Side-chain replacements in a nanobody against CutA

A tryptophan on a β-strand of the bacterial divalent-cation tolerance protein CutA is the most distinctive residue of the site considered here, which also holds tyrosines, histidines and several glutamates. The binder is a nanobody of 122 residues. All structures and changes in binding described below are computed, not measured.

Target sequence: MIIIQTTVGDDKNAKELINLLLETNKIACGTFHTIQSSYKWKDEIINEPEVEVSMYTSEALLREVVDIVKQRHHYELPKITVLEPVYTLPEYDEWVNSSTT

Starting binder: DVQLVESGGGLVQPGGSLRLSCAASGRTGSIGNYGWFRQAPGKEREFIGAIFSKSGRTTYALSEKGRFTISRDNSKNTLYLQMNSLRPEDTAVYYCAARRGRNLQESLYEYWGQGTLVTVSS

In silico complex, binder last:
Amino acid sequence: MIIIQTTVGDDKNAKELINLLLETNKIACGTFHTIQSSYKWKDEIINEPEVEVSMYTSEALLREVVDIVKQRHHYELPKITVLEPVYTLPEYDEWVNSSTT
Amino acid sequence: DVQLVESGGGLVQPGGSLRLSCAASGRTGSIGNYGWFRQAPGKEREFIGAIFSKSGRTTYALSEKGRFTISRDNSKNTLYLQMNSLRPEDTAVYYCAARRGRNLQESLYEYWGQGTLVTVSS
Repeated sequence: MIIIQTTVGDDKNAKELINLLLETNKIACGTFHTIQSSYKWKDEIINEPEVEVSMYTSEALLREVVDIVKQRHHYELPKITVLEPVYTLPEYDEWVNSSTT
Repeated sequence: DVQLVESGGGLVQPGGSLRLSCAASGRTGSIGNYGWFRQAPGKEREFIGAIFSKSGRTTYALSEKGRFTISRDNSKNTLYLQMNSLRPEDTAVYYCAARRGRNLQESLYEYWGQGTLVTVSS
């Protein structure tokens, strides 16, 4: 099992992305929460709220899910990072693999 | 700072087309993207799409299914919204907006035009 993490603009964008991937069986679970972001913009630092999204899927789907997230992302340069868990409860890992294609 | 002026609104028949313009002026060098929004009577303002200043790439709301196209004329610092196959539900005040940064959330847009009315009716 892998976790694909991205940052989107608001809850609506998060729900749209998660629902698309759930409906197409590309992820088994998606979670999101509001974050406060500070980032560089030219010679400035911008501070604003964003939404962090975590998507749980099989290792075999890494490339396909990343490509969909990139294609559907509204940002010009999206943060898309893949995390590999050191451990996953075996029954949960099996469920994720059986729920995704 | 940055001034935005929309034009090209008016009355159009169902099934017709209309091209809106947004003239940008002032200190536009720090602008990251330009967005198009609309507000129908009695409804919340909704995002249509945006164009990025650096790359010229566009992104659209999920609900927009290819009837509307955003473009930019760099030589005139002007944005366009091409609207095709117009329907009565497209009747709204159309706004262009601009901001620094990457997020396209409406509340984060710093500069707004006055709006141009589009009426789609027989």

Numbering runs sequentially along each chain and follows no antibody scheme. Each design is made from the best so far, the incumbent, and compared with it.

Design 1. Replacing T with Y at position 59 and R with P at position 102 is predicted to loosen binding, so the starting binder remains the incumbent. Its T59, in CDR2, hydrogen-bonds to and rests against target H74. Its R102, in CDR3, lies against target Y39 and Y75, forms a salt bridge with E50 and makes a backbone hydrogen bond to Y39. Proline lacks both the charge and a backbone NH, and tyrosine is much bulkier than threonine. Either could be responsible, and the variant cannot be placed reliably on the target.

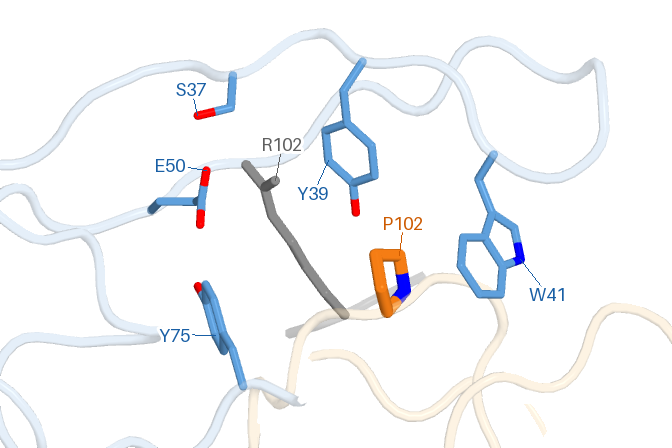
R to P at position 102, with the old side chain gray, the new one orange, and target S37, Y39, W41, E50 and Y75 blue. Dashes in these pictures mark polar contacts in a single prediction; a bond that most other predictions lack is treated as absent in the text.

Design 2. The mutant with R to L at position 57 preserves predicted binding, and the incumbent stays. This CDR2 arginine only grazes target E76, whereas leucine settles against it. A hydrocarbon side chain beside a charged glutamate apparently adds little.

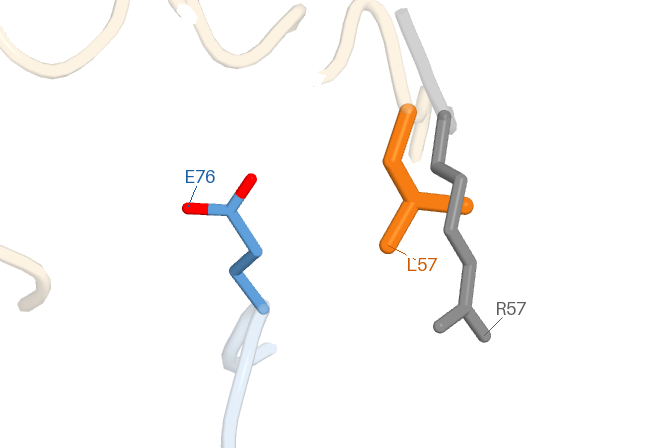
R to L at position 57, beside target E76.

Design 3. With G to E at position 101, the binder is expected to grip less well, and the replacement is dropped. G101 in CDR3 lightly brushes target Y39, W41 and I46. The variant has no dependable pose, but a plausible reading is that this largely nonpolar spot offers a carboxylate neither room nor a charged partner.

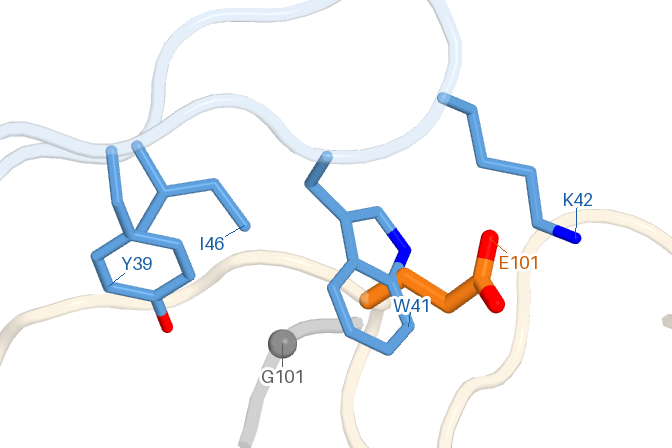
G to E at position 101, laid onto the incumbent's pose, with target Y39, W41, K42 and I46.

Design 4. For S to I at position 55 together with L to Q at position 104, predicted binding moves downward, and neither is kept. S55 in CDR2 hydrogen-bonds to target E76 through backbone and side chain, while L104 in CDR3 leans on target H74. Isoleucine removes a hydroxyl, and glutamine makes a nonpolar side chain polar. The new arrangement is uncertain, and the effects cannot be separated.

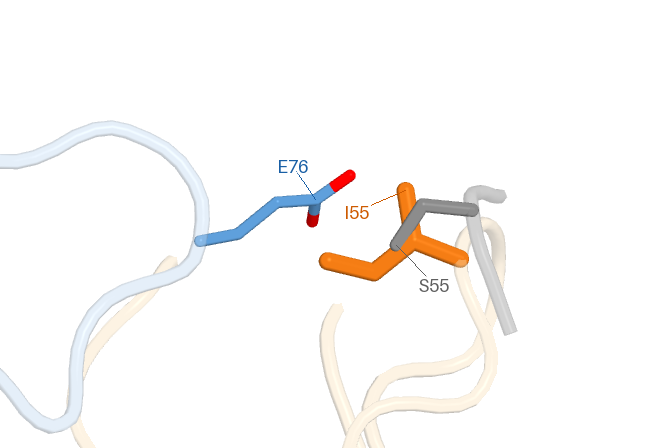
S to I at position 55, beside target E76.

Design 5. Swapped into the incumbent, K to F at position 54 leaves modelled binding about the same and is not retained. The CDR2 lysine scarcely reaches target E76, while the phenylalanine lies against target W41 and K42. The contacts do not explain why this added packing brings no gain.

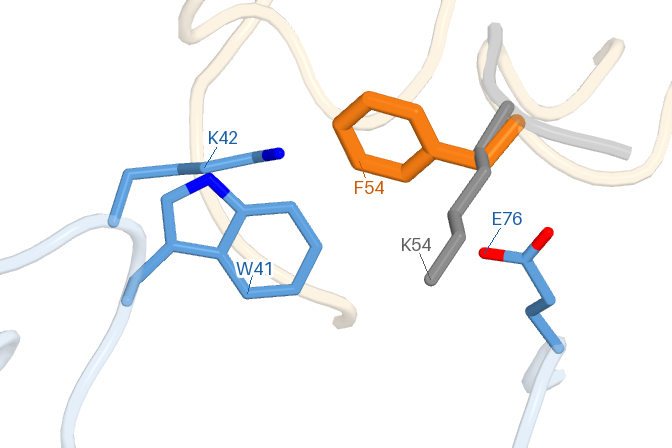
K to F at position 54, with target W41, K42 and E76.

Design 6. Changing R to K at position 57 is predicted to make a tighter binder, which becomes the incumbent. Where arginine only skims target E76, lysine hydrogen-bonds to the backbone of target Y75. The charge is unchanged, so the gain may come from how the shorter side chain presents its amino group to this loop. It comes even though binder L104 loses its packing against target H74.

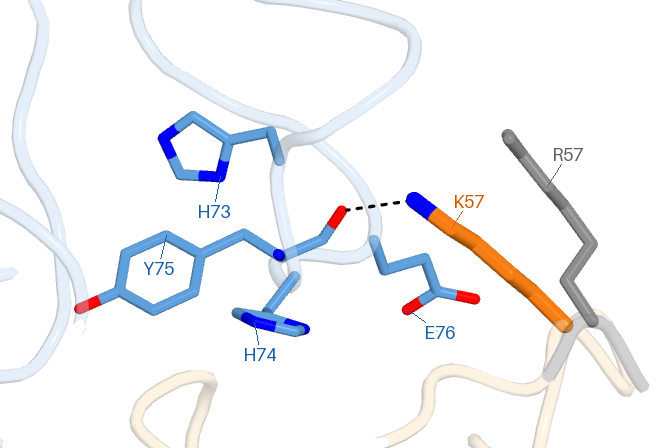
R to K at position 57, with target H73, H74, Y75 and E76.

Design 7. The mutant with F to Y at position 52 has much the same predicted binding, and the incumbent stands. Either ring at this CDR2 position rests on target Y75 and E76. Binder K57 gains packing against those residues and a hydrogen bond to the backbone of target H73. Meanwhile binder S55 loses its backbone bond to target E76, and binder N103 its packing against Y75, so gains and losses may cancel.

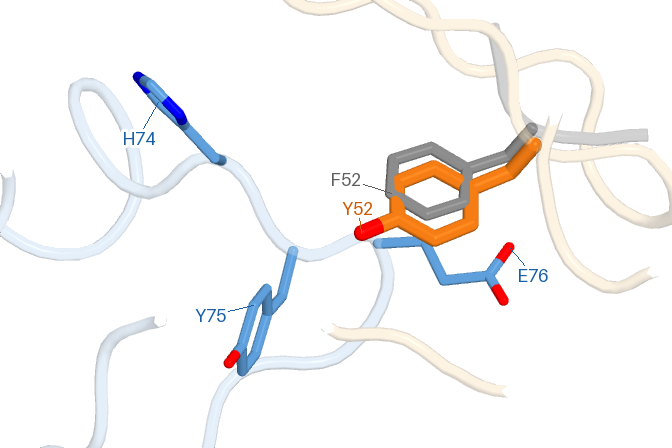
F to Y at position 52, with target H74, Y75 and E76.

Design 8. With G to L at position 101, the modelled grip is far worse, and glycine stays. Leucine might seem suited to target Y39, W41 and I46, yet no reliable pose emerges. Since both a charged and a nonpolar replacement do harm, the likely requirement is small size, or a backbone shape that glycine adopts easily.

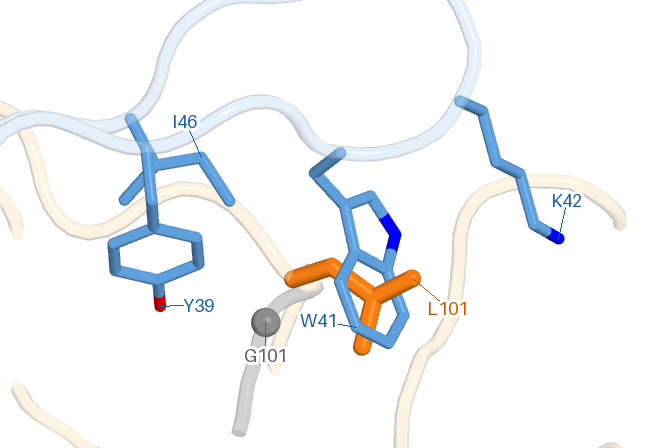
G to L at position 101, laid onto the incumbent's pose, with target Y39, W41, K42 and I46.

Design 9. For G to Y at position 29, predicted binding shows no clear movement, and the replacement is set aside. In CDR1, the glycine's backbone hydrogen bond to target K42 gives way to tyrosine packing against the same lysine, and binder L104 again rests on target H74. The exchange appears roughly even.

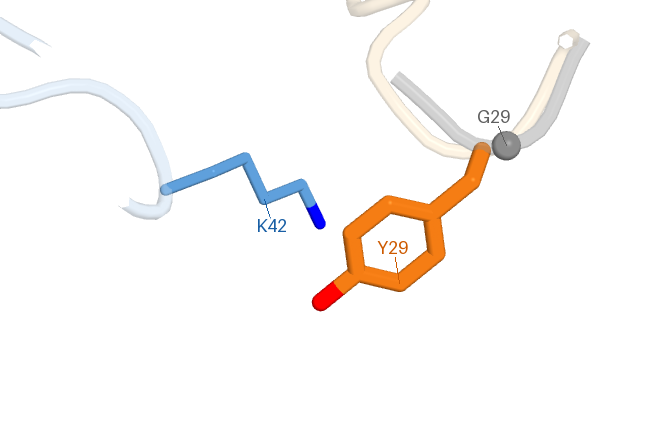
G to Y at position 29, beside target K42.

Design 10. Introduced into the incumbent, R to I at position 102 greatly impairs computed binding and is discarded. The variant cannot be positioned with confidence. Short, branched and uncharged, isoleucine cannot reproduce the salt bridge to target E50 and is poorly shaped to extend along Y39 and Y75. Arginine's reach and charge probably both matter, which would also fit the proline result in design 1.

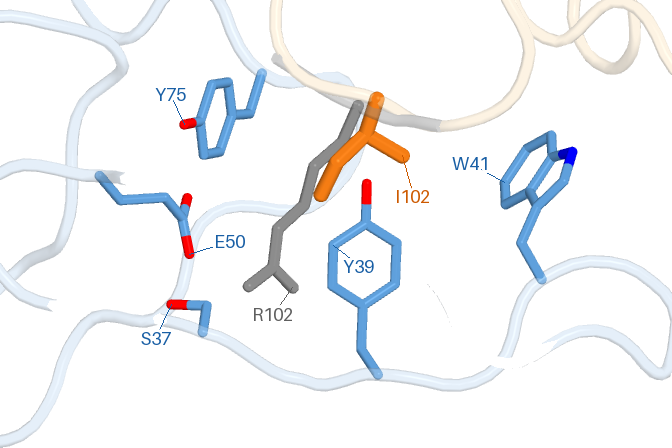
R to I at position 102, with target S37, Y39, W41, E50 and Y75.

Design 11. Changing F to K at position 52 is predicted to make a far looser binder, so phenylalanine stays. Lysine could in principle pair with target E76, but the variant has no trustworthy pose. Given that tyrosine is tolerated here, the position seems to need a broad ring against target Y75 and E76 more than a complementary charge.

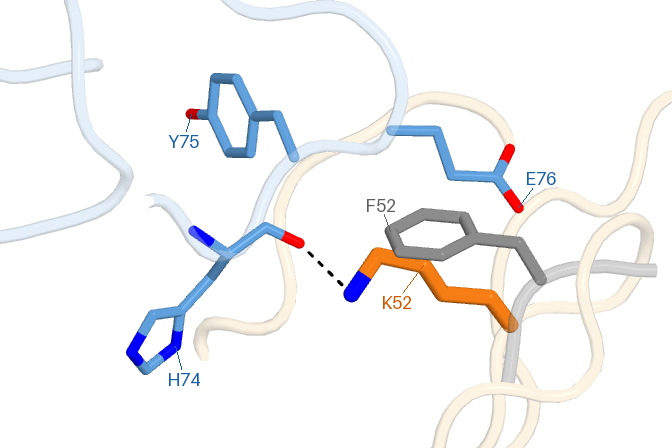
F to K at position 52, with target H74, Y75 and E76.

Design 12. The mutant with K to R at position 57 and N to H at position 103 preserves predicted binding and does not displace the incumbent. Arginine now bonds to the backbone of target H73 as well as Y75, so lysine is not alone in reaching that loop. In CDR3, N103 bonds to the backbone of target G9 and P49 and lies against G9 and Y75; histidine instead bonds to E48 and rests on Y39 and Y75. Binder R102 loses its salt bridge to target E50 and its packing against Y75 but meets W41. Binder L104 gains contact with target H74 and Y75, while binder G29 loses its bond to K42. The level outcome may conceal opposing effects.

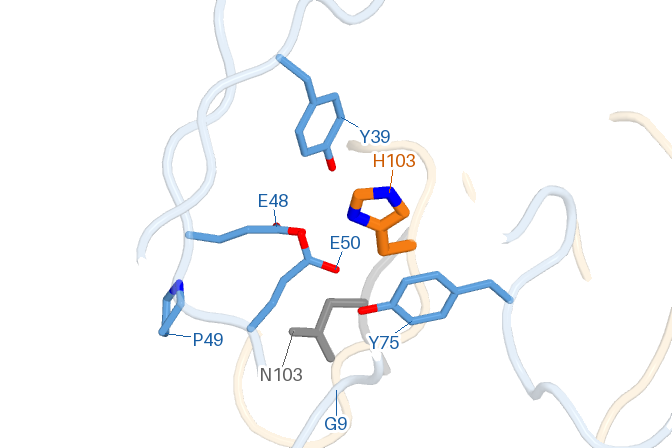
N to H at position 103, with target G9, Y39, E48, P49, E50 and Y75.

Design 13. With G to S at position 32 and R to N at position 99, the expected grip is about the same, and neither is carried forward. Serine in CDR1 presses against target W41, which glycine hardly reaches. In CDR3, asparagine gives up the salt bridge to target E48 and finds no stable partner, although binder N103 leaves target Y75 to pack against and hydrogen-bond with E48. A gain at one position may offset a loss at the other.

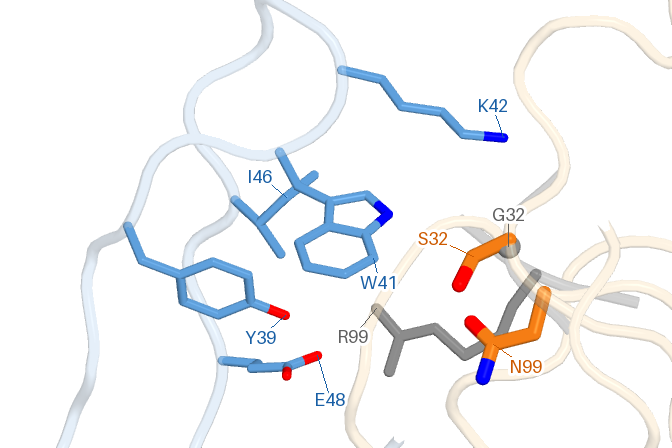
G to S at position 32 and R to N at position 99, with target Y39, W41, K42, I46 and E48.

Design 14. For G to F at position 101 with N to T at position 103, predicted binding falls steeply, and the incumbent is unchanged. No pose is dependable. Threonine may miss asparagine's bonds to the backbone of target G9 and P49, and a ring may crowd Y39, W41 and I46. Crowding agrees with designs 3 and 8, though this pair does not isolate it.

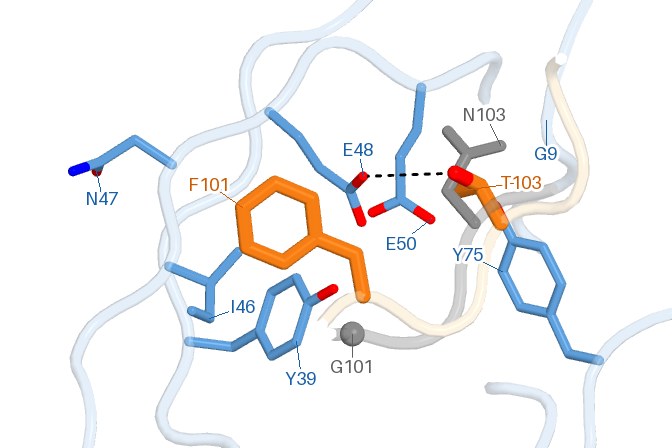
N to T at position 103 and G to F at position 101, with target G9, Y39, I46, N47, E48, E50 and Y75.

Design 15. Swapped into the incumbent, G to A at position 32 boosts predicted binding and is carried forward alongside K57. Alanine turns a glancing contact with target W41 into packing, and binder R100 gains a backbone hydrogen bond to the same tryptophan. The methyl group probably fills a small gap beside the ring and may steady CDR1. Serine makes similar contact in design 13, where the loss of R99 may mask a benefit.

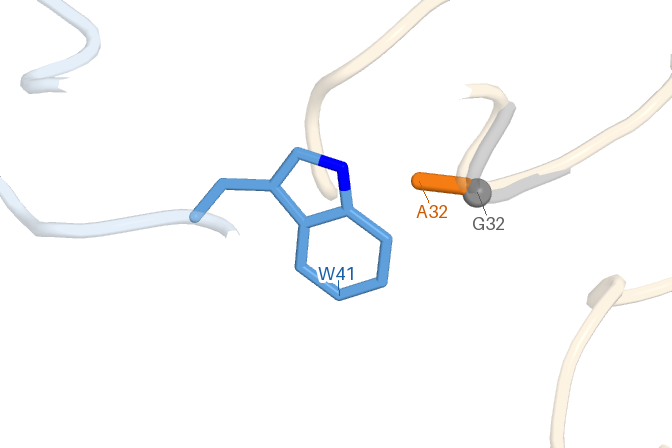
G to A at position 32, beside target W41.

Design 16. Changing S to R at position 30 and F to Y at position 52 is predicted to tighten binding, and both enter the incumbent. In CDR1, arginine keeps serine's backbone hydrogen bond to target W41 and adds packing and a salt bridge with E44. Tyrosine retains the ring contacts with target Y75 and E76, while binder K57 gains a bond to the H73 backbone and packing against E76. Tyrosine alone is neutral in design 7, which points toward the arginine, but that comparison lacks A32 and a joint effect remains possible.

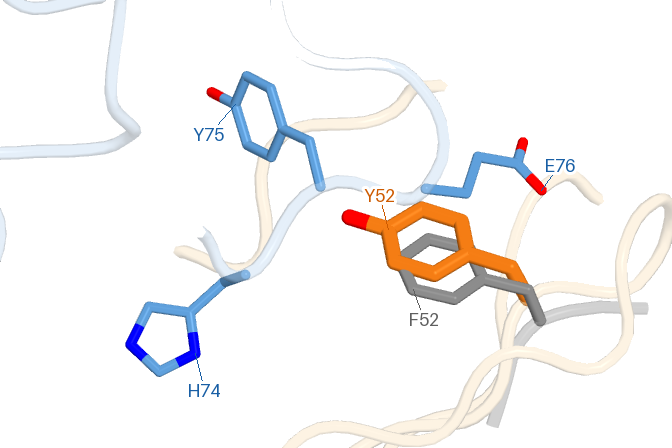
F to Y at position 52, with target H74, Y75 and E76.

The best of the series is design 16, which differs from the start by carrying R30, A32, Y52 and K57. Its predicted binding is far better than that of the starting binder, and its modelled interface is moderately confident.

Final binder: DVQLVESGGGLVQPGGSLRLSCAASGRTGRIANYGWFRQAPGKEREFIGAIYSKSGKTTYALSEKGRFTISRDNSKNTLYLQMNSLRPEDTAVYYCAARRGRNLQESLYEYWGQGTLVTVSS

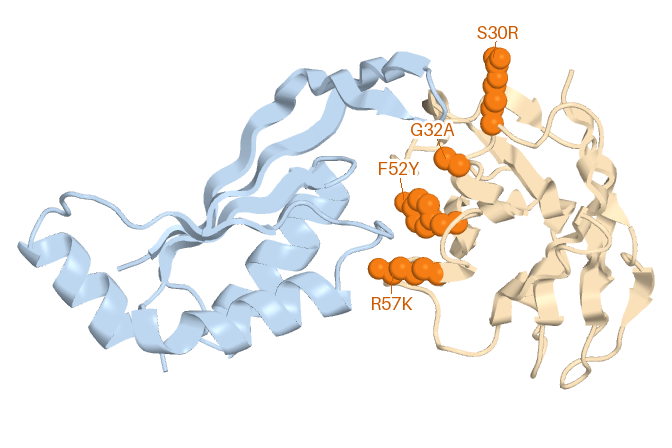
The whole final complex, with the target pale blue, the binder pale orange and the side chains that differ from the start as orange spheres.

Along the target's strands, the predictions favor positive side chains facing the glutamates and small residues near the tryptophan. Binder R102 pairs with target E50 while lying against Y39 and Y75, binder R30 and R100 pair with target E44, and binder R99 pairs with target E48. Beside target W41, the preferred binder residues are alanine at 32 and glycine at 101. Binder N103 supplies hydrogen bonds to the target's backbone, although both it and R99 can be replaced without net loss in the pairs tried.

At the target loop from H73 to E76, the predictions favor an aromatic ring at binder position 52 and a lysine at 57 that reaches the backbone. The small hydroxyl residues S55 and T59 also seem worth keeping, though neither is tested alone. The replacements to avoid are larger side chains at 101, an uncharged branched residue at 102 and lysine in place of the ring at 52. Extra packing at 29 or 54, or from leucine at 57, brings no predicted advantage.